# Designing an antibody against a Trichlorobacter DUF1858 protein

The target is a DUF1858 domain-containing protein from Trichlorobacter. The site is a largely helical surface with adjoining loops, where basic, acidic and hydrophobic side chains lie close together.

Target sequence: MTITLTADTSVLELVEHHPETEAVFERYTKRLGICICCECLFCSLKDVAARYELDLDELMARLNSAIESDLKESPCA

Starting antibody Fv: VH: QVQLVQSGAEVKKPGASVKVSCKASGYTSTNLAVSWVRQAPGQGLEWMGVIRLDGSTDYAQKLQGRVTMTTDTSTSTAYMELRSLRSDDTAVYYCARVRDSTLDVWGQGTTVTVSS VL: DIQMTQSPSSLSASVGDRVTITCRASEDIYDELSWYQQKPGKAPKLLIYAATSLKTGVPSRFSGSGSGTDFTLTISSLQPEDFATYYCQQDYDLSTFGQGTKLEIK

Structure prediction before any mutation:
Amino acid sequence: MTITLTADTSVLELVEHHPETEAVFERYTKRLGICICCECLFCSLKDVAARYELDLDELMARLNSAIESDLKESPCA
Amino acid sequence: QVQLVQSGAEVKKPGASVKVSCKASGYTSTNLAVSWVRQAPGQGLEWMGVIRLDGSTDYAQKLQGRVTMTTDTSTSTAYMELRSLRSDDTAVYYCARVRDSTLDVWGQGTTVTVSS
Amino acid sequence: DIQMTQSPSSLSASVGDRVTITCRASEDIYDELSWYQQKPGKAPKLLIYAATSLKTGVPSRFSGSGSGTDFTLTISSLQPEDFATYYCQQDYDLSTFGQGTKLEIK
């Protein structure tokens, strides 16, 4: 598992390799009423941002933060 | 660049209703989620509720039953209607775009004065 | 409802000072806290989102820290344009603003 995402990473790749990121997408459902995993599972993160008019930099920052927090809770990293 | 332009000031009597509009410009309306926040004179910010991209709403507990939030995606406009007005509803009413769980763009505010 | 308590309610400071404002949530809100600046007669302006993330265009002298229930907004070197009222906001469950902190010139 890499801890670096790119704008071309798909939602599916991301949730398969980093299940903790599902919580980030659930926040978008709670706040905006969108289901990224339902509607855009095979979209790249760039396409998610364009489709829902999100700030890609903010989206990637939240996803990276979730991944980094999980790695810190894994002391054998 | 998204801008939110609100309708003009309103003077209302107790028991009336007010409907404030909030028109978004600069990008598509299909992704507009809006929260409404009010501020009584000399007081802090009070969250009123949210309408999401799918049309679902949540309202502050104290306003349940008196408030309705709607959107018209064809005109990129959000509306907040507050019914059964009381003098303590006198405030500036703001709309704000919800983006990534935060209020990043705010309208200019609409003053609603409720007086007999 | 989640209550947000800001401290202090007001404070006086001089240009160049380091200022901290705290916000406490009544229950765990993780990182779902934002900070806003409001000047008289104007709409609030977003400074910090997700507890620590600086909104684009906001000066780097502003920073946010904390998670869970205790959060801090810091202004590292106060400028004349920073005299305003500051609000925290949780948006973890519905939404609630803190009561505000008025930052005044000494």

HC and LC denote the antibody's heavy and light chains, each numbered sequentially. All structures and binding outcomes here are computed, not measured.

Initially, HC CDR-H2 lies along target Leu32, Gly33 and Ile34, while LC acidic residues pair with target Arg27 and Arg31. Each candidate is built from and compared with the baseline, the best design so far.

## The light-chain edge

Can LC Asp31Arg out-bind the starting design? Yes, it is predicted to, and it becomes the baseline. This CDR-L1 position gives up a salt bridge with target Arg27 and only grazes target Ser65. Elsewhere, LC Tyr92 gains a backbone hydrogen bond to target Arg27, and HC Asp100 no longer sits near the like-charged target Glu58. Any benefit is probably indirect.

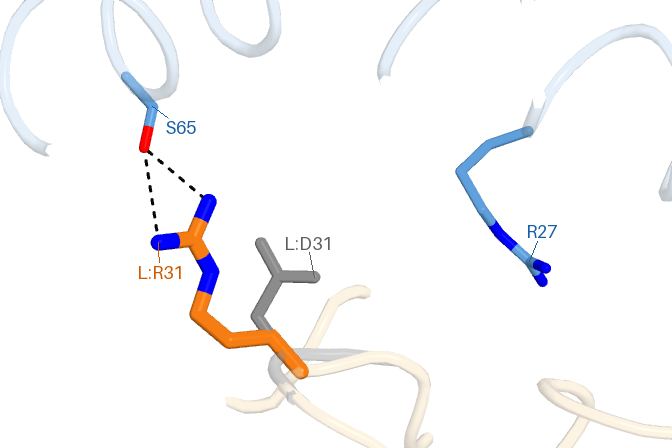
LC Asp31Arg with target Arg27 and Ser65, showing the old side chain in gray, the new in orange and target residues in blue. Dashes in these pictures mark polar contacts in a single prediction; only those that persist from model to model count as bonds in the text.

Is LC Tyr30Asp + LC Arg31Asp bad news for binding? Yes, predicted binding weakens. Neither aspartate makes steady contact, and LC Tyr30 had none to lose. HC Asp100 again approaches target Glu58, and HC Arg99 loses a salt bridge with target Glu53, suggesting that the cost falls elsewhere in the interface.

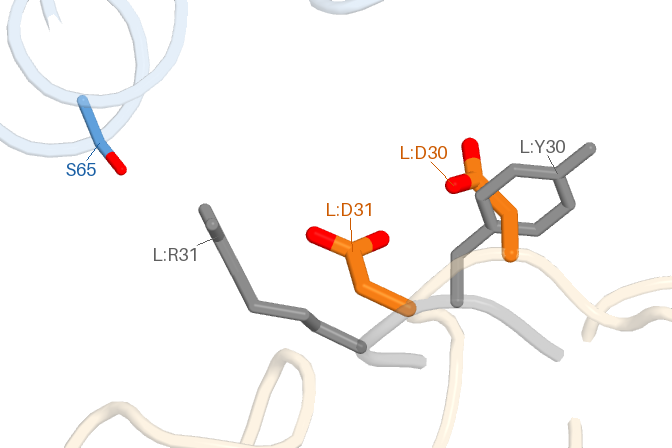
LC Tyr30Asp + LC Arg31Asp with target Ser65.

## CDR-H3 and the target helices

How does HC Asp100Tyr affect affinity? Predicted affinity decreases. The aspartate's hydrogen bond to the backbone of target Asp55 gives way to a ring lying against target Arg27, Tyr28, Arg31 and Arg62. However, the pose shifts, and HC Arg99 loses its salt bridge. The surroundings may not accommodate the ring comfortably.

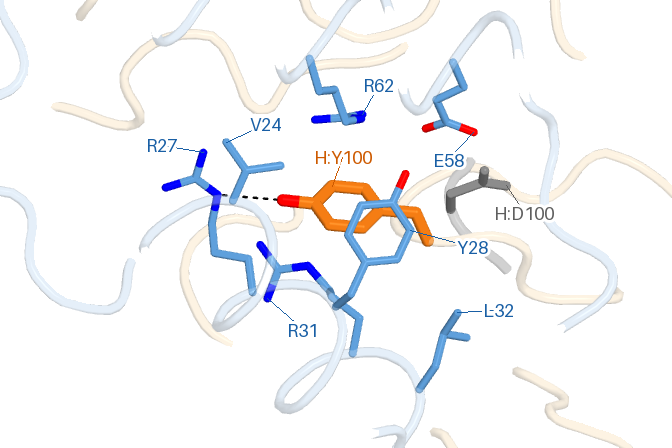
HC Asp100Tyr with target Arg27, Tyr28, Arg31 and Arg62.

What is the expected effect of HC Asp100Tyr + LC Glu32Tyr? It is expected to diminish binding greatly. LC Glu32, in CDR-L1, formed salt bridges with target Arg27 and Arg31, which tyrosine cannot do. No reliable pose emerges, so the cause remains uncertain.

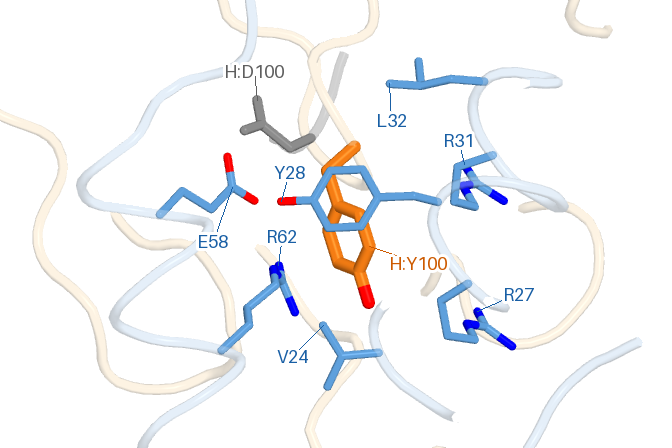
HC Asp100Tyr with target Val24, Arg27, Tyr28 and Arg31.

Would HC Leu53Ala + HC Asp100Tyr + HC Thr102Gly leave binding unaffected? No, predicted binding rises, and this becomes the baseline. HC Tyr100 nestles against target Val24, Arg27, Tyr28, Glu58 and Arg62, with backbone hydrogen bonds to target Arg27 and Arg31. HC Ala53, in CDR-H2, loses leucine's packing against target Leu32 and Ile34 but keeps the backbone bond to Leu32. HC Gly102, like the threonine, only brushes target Arg31. Since the tyrosine alone fares worse, one or both smaller residues probably help it settle.

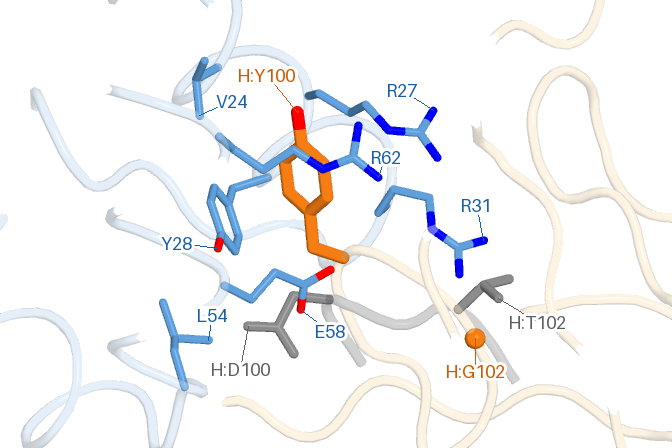
HC Asp100Tyr + HC Thr102Gly with target Val24, Arg27, Tyr28, Arg31 and Arg62.

Is HC Ala53Leu + HC Val98Pro + HC Tyr100Gln worth pursuing? No, it is predicted to bind worse. Leucine regains its old packing, but HC Pro98 loses valine's contact with target Arg31, and HC Gln100 no longer reaches target Val24 or Arg27. Thinner CDR-H3 coverage plausibly outweighs the recovery.

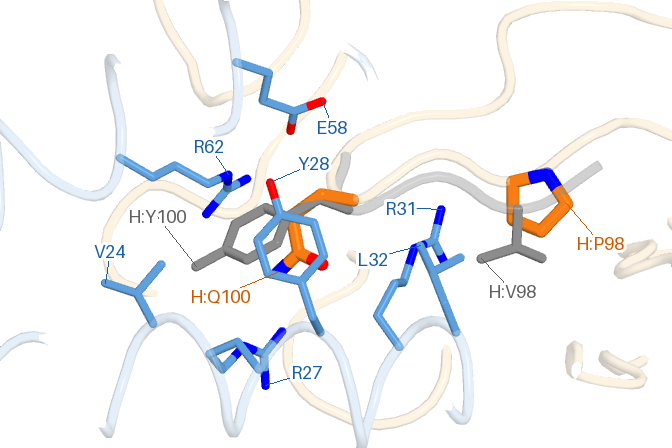
HC Val98Pro + HC Tyr100Gln with target Arg27, Tyr28, Arg31 and Leu32.

Can HC Arg52Lys + HC Tyr100Gln out-bind the baseline? No, it falls short in the prediction. In CDR-H2, lysine reproduces arginine's contacts, including the hydrogen bond to the backbone of target Lys30. Glutamine loses target Val24 and the backbone bonds to target Arg27 and Arg31, making it the likelier cause.

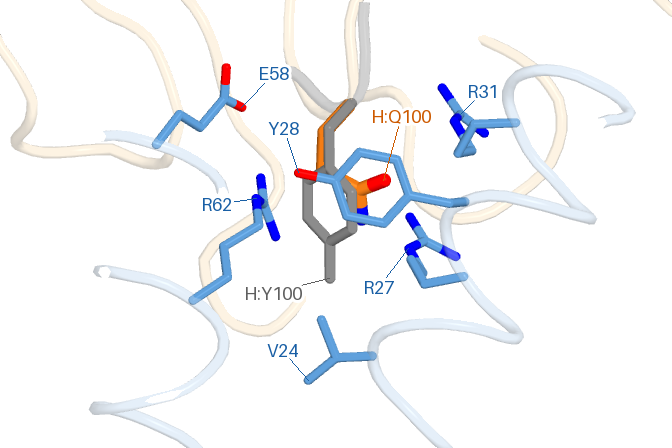
HC Tyr100Gln with target Val24, Arg27, Tyr28 and Arg31.

Does HC Tyr27Asn + HC Tyr100Ile + LC Glu32Gln harm binding? Yes, modelled binding drops. HC Asn27, in CDR-H1, scarcely reaches target Glu53, which the tyrosine rested against. HC Ile100 still meets the helices but loses target Val24 and the backbone bonds. Neutral LC Gln32 forfeits salt bridges with target Arg27 and Arg62. Any of these losses could contribute.

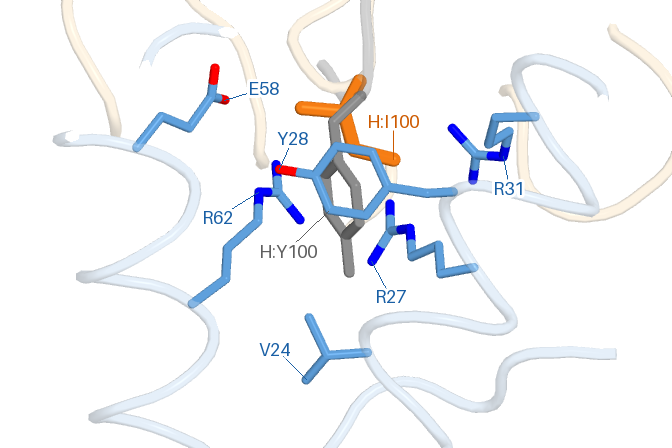
HC Tyr100Ile with target Val24, Arg27, Tyr28 and Arg62.

## The light chain beside target Arg27

What does LC Glu32Tyr + LC Tyr92Ala do to affinity? Predicted affinity increases, making this the baseline. LC Tyr32 lies against target Arg27 without glutamate's salt bridges, a reasonable arrangement because aromatic rings pair well with arginine. In CDR-L3, a tyrosine that only skimmed the target becomes an alanine with a backbone hydrogen bond to target Lys30. HC Tyr27 and HC Asn31 also gain hydrogen bonds to target Tyr52 and Glu53, respectively. Removing one ring may make room for the other, though neither mutation is tested alone.

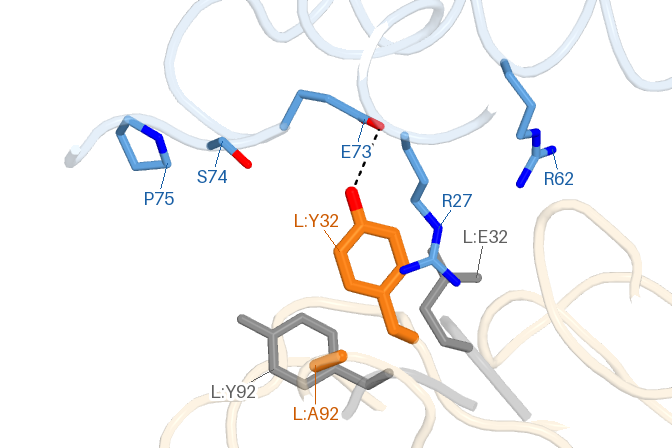
LC Glu32Tyr + LC Tyr92Ala with target Arg27, Arg62 and Glu73.

## The heavy-chain loops and their neighbors

What should we expect from HC Tyr100Asp + HC Gly102Met + LC Tyr30Lys? Binding is expected to diminish sharply. HC Asp100 loses target Val24, Arg27 and Arg62 and sits near the like-charged target Glu58. HC Met102 lacks the backbone bond that glycine now makes to target Arg31, and LC Lys30 loses the ring's contact with target Glu73. Lost packing and repulsion probably compound each other.

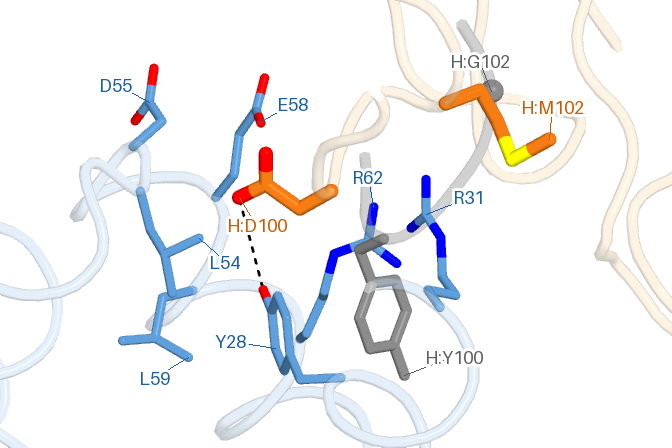
HC Tyr100Asp + HC Gly102Met with target Tyr28, Arg31, Glu58 and Arg62.

Would binding be unaffected by HC Asn31Ser + HC Tyr100Asp + HC Leu103Arg? No, it is predicted to drop steeply. HC Ser31 bonds to the backbone of target Tyr52 but loses asparagine's bonds to target Arg51 and Glu53. Aspartate again covers less surface than the ring. HC Arg103 replaces a glancing contact with a positive charge near target Arg31, which is likely repulsive.

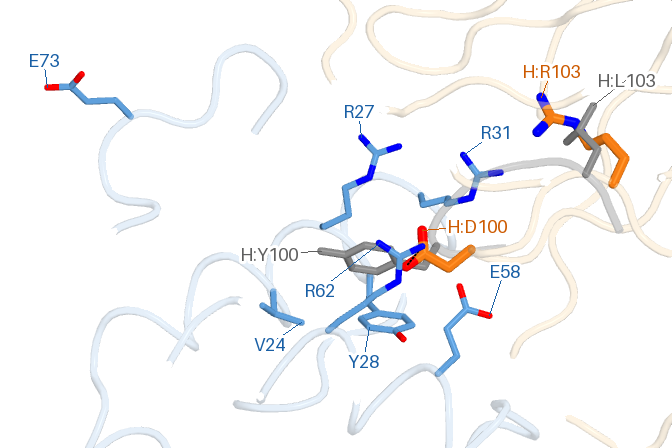
HC Tyr100Asp + HC Leu103Arg with target Arg27, Tyr28, Arg31 and Arg62.

Is HC Asn31Arg + HC Arg99Met worth pursuing? No, its computed binding is weaker. HC Arg31 finds a salt bridge with target Glu39 but abandons target Arg51, Tyr52 and Glu53. HC Met99 keeps the backbone bond to target Arg31 and loses the bond to the backbone of target Glu53. The new ion pair apparently cannot replace these hydrogen bonds.

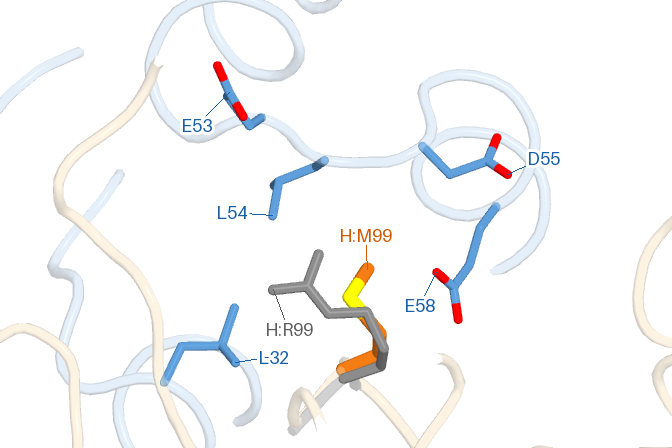
HC Arg99Met with target Leu32, Glu53 and Leu54.

## The rim and center of the site

Can LC Arg31Asp out-bind the baseline? No, the prediction is roughly a tie, so arginine stays. Aspartate forms a salt bridge with target Arg62 where arginine had no steady contact, but HC Tyr27 and HC Asn31 lose hydrogen bonds. These changes may cancel, and the earlier advantage of arginine seems to depend on context.

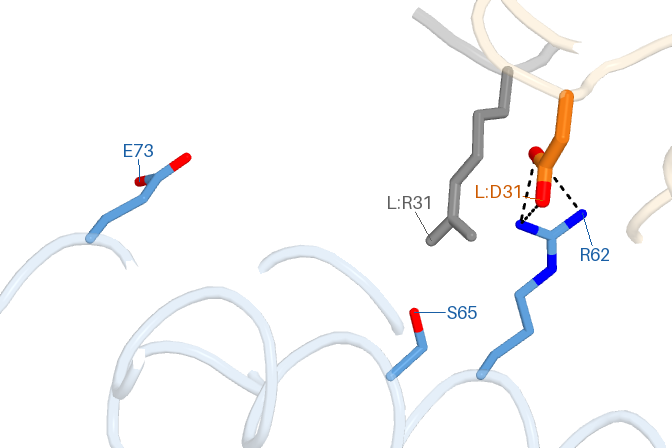
LC Arg31Asp with target Arg62, Ser65 and Glu73.

Is HC Asp54Phe + HC Gly102Val + LC Tyr32Arg bad for binding? Yes, predicted binding is far worse. The antibody adopts a different pose: HC position 54 moves from target Gly33 to Ile34 and Tyr52, HC Val102 loses the bond to target Arg31, and LC position 32 leaves target Arg27 for Phe42. Added bulk or repulsion between arginines could disfavor the earlier arrangement.

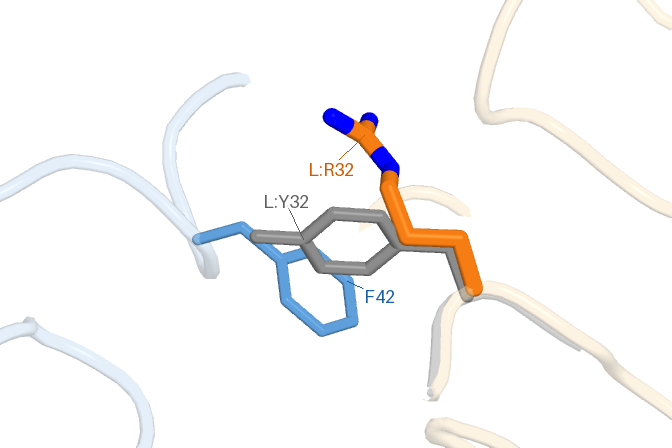
LC Tyr32Arg with target Phe42, the old binder laid onto the new pose.

How does HC Tyr100Lys affect affinity? Predicted affinity falls greatly, with no dependable pose. This mutation alone removes the ring's broad packing and its hydrogen bond to target Glu73. A flexible cation probably fits poorly among target Arg27, Arg31 and Arg62, despite the acidic residues nearby.

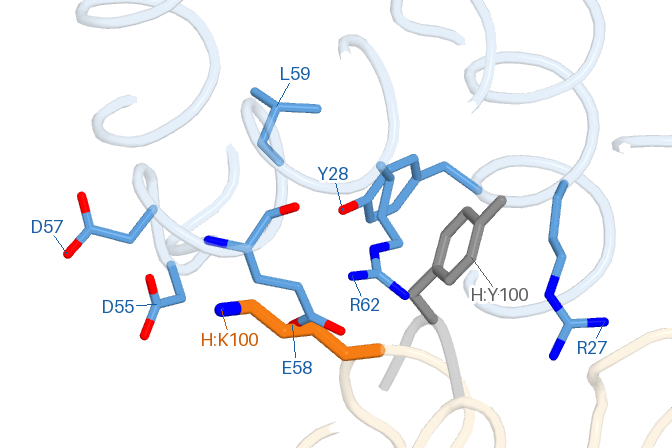
HC Tyr100Lys laid onto the baseline pose, with target Arg27, Tyr28, Glu58 and Arg62.

What is the expected effect of HC Tyr27Phe + HC Ala53Arg + LC Tyr32Arg? Binding is expected to weaken severely. The pose is too uncertain to assign contacts. In the baseline arrangement, HC Phe27 would lack a hydroxyl for bonding to target Tyr52, HC Arg53 might crowd target Leu32, and LC Arg32 would face target Arg27.

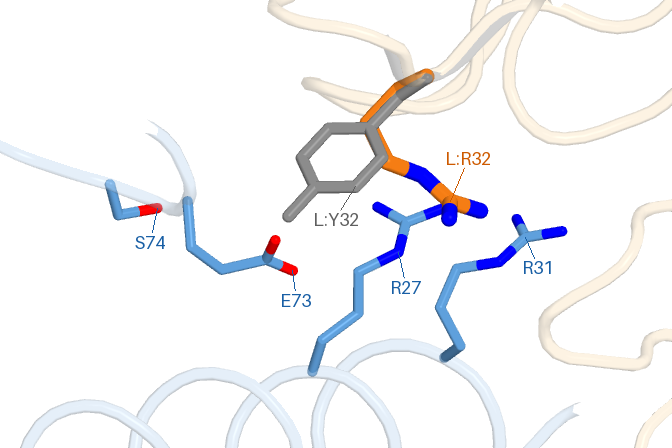
LC Tyr32Arg laid onto the baseline pose, with target Arg27 and Arg31.

Would HC Arg52Lys + HC Tyr100Arg leave binding unaffected? No, modelled binding drops heavily, and no convincing pose is found. Lysine at HC position 52 earlier preserved the contacts with target Lys30 through Gly33, so suspicion falls on again replacing the ring with a positive charge.

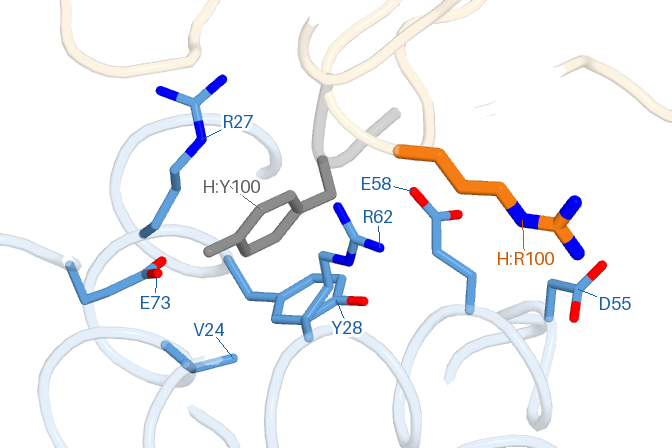
HC Tyr100Arg laid onto the baseline pose, with target Arg27, Tyr28 and Arg62.

## What the target wants

The best design carries HC Leu53Ala + HC Asp100Tyr + HC Thr102Gly and LC Asp31Arg + LC Glu32Tyr + LC Tyr92Ala. It is predicted to bind far better than the start, with a confidently modelled interface.

Final sequence: VH: QVQLVQSGAEVKKPGASVKVSCKASGYTSTNLAVSWVRQAPGQGLEWMGVIRADGSTDYAQKLQGRVTMTTDTSTSTAYMELRSLRSDDTAVYYCARVRYSGLDVWGQGTTVTVSS VL: DIQMTQSPSSLSASVGDRVTITCRASEDIYRYLSWYQQKPGKAPKLLIYAATSLKTGVPSRFSGSGSGTDFTLTISSLQPEDFATYYCQQDADLSTFGQGTKLEIK

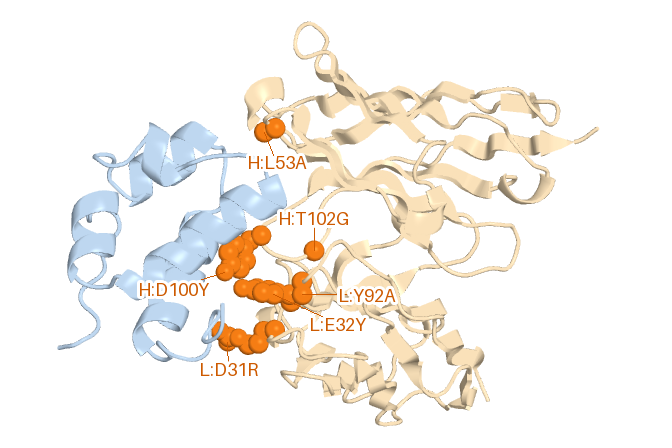
The final complex, with the target in pale blue, the binder in pale orange and side chains that differ from the start as orange spheres.

The predictions favor tyrosine at HC position 100, spread across target Val24, Arg27, Tyr28 and Arg62, provided it comes with small residues at HC positions 53, 102 or both. In the light chain, they favor Tyr32 against target Arg27 together with Ala92, while LC Asp91 supplies salt bridges to target Arg27 and Arg31. LC position 31 ultimately tolerates either charge.

Target backbone matters too. The favored design bonds to it through HC Arg52 at target Lys30, HC Ala53 at target Leu32, and the polar HC Tyr27, Asn31 and Arg99 along target Arg51 to Glu53. HC Val98 adds hydrophobic contact with target Leu32.

The predictions argue most clearly against a positive charge at HC position 100. Arginine at LC position 32 or HC position 103 and bulk at HC position 102 also look unfavorable, although these appear only in combinations. An extra salt bridge is not enough to improve predicted binding here when packing or hydrogen bonds are lost with it.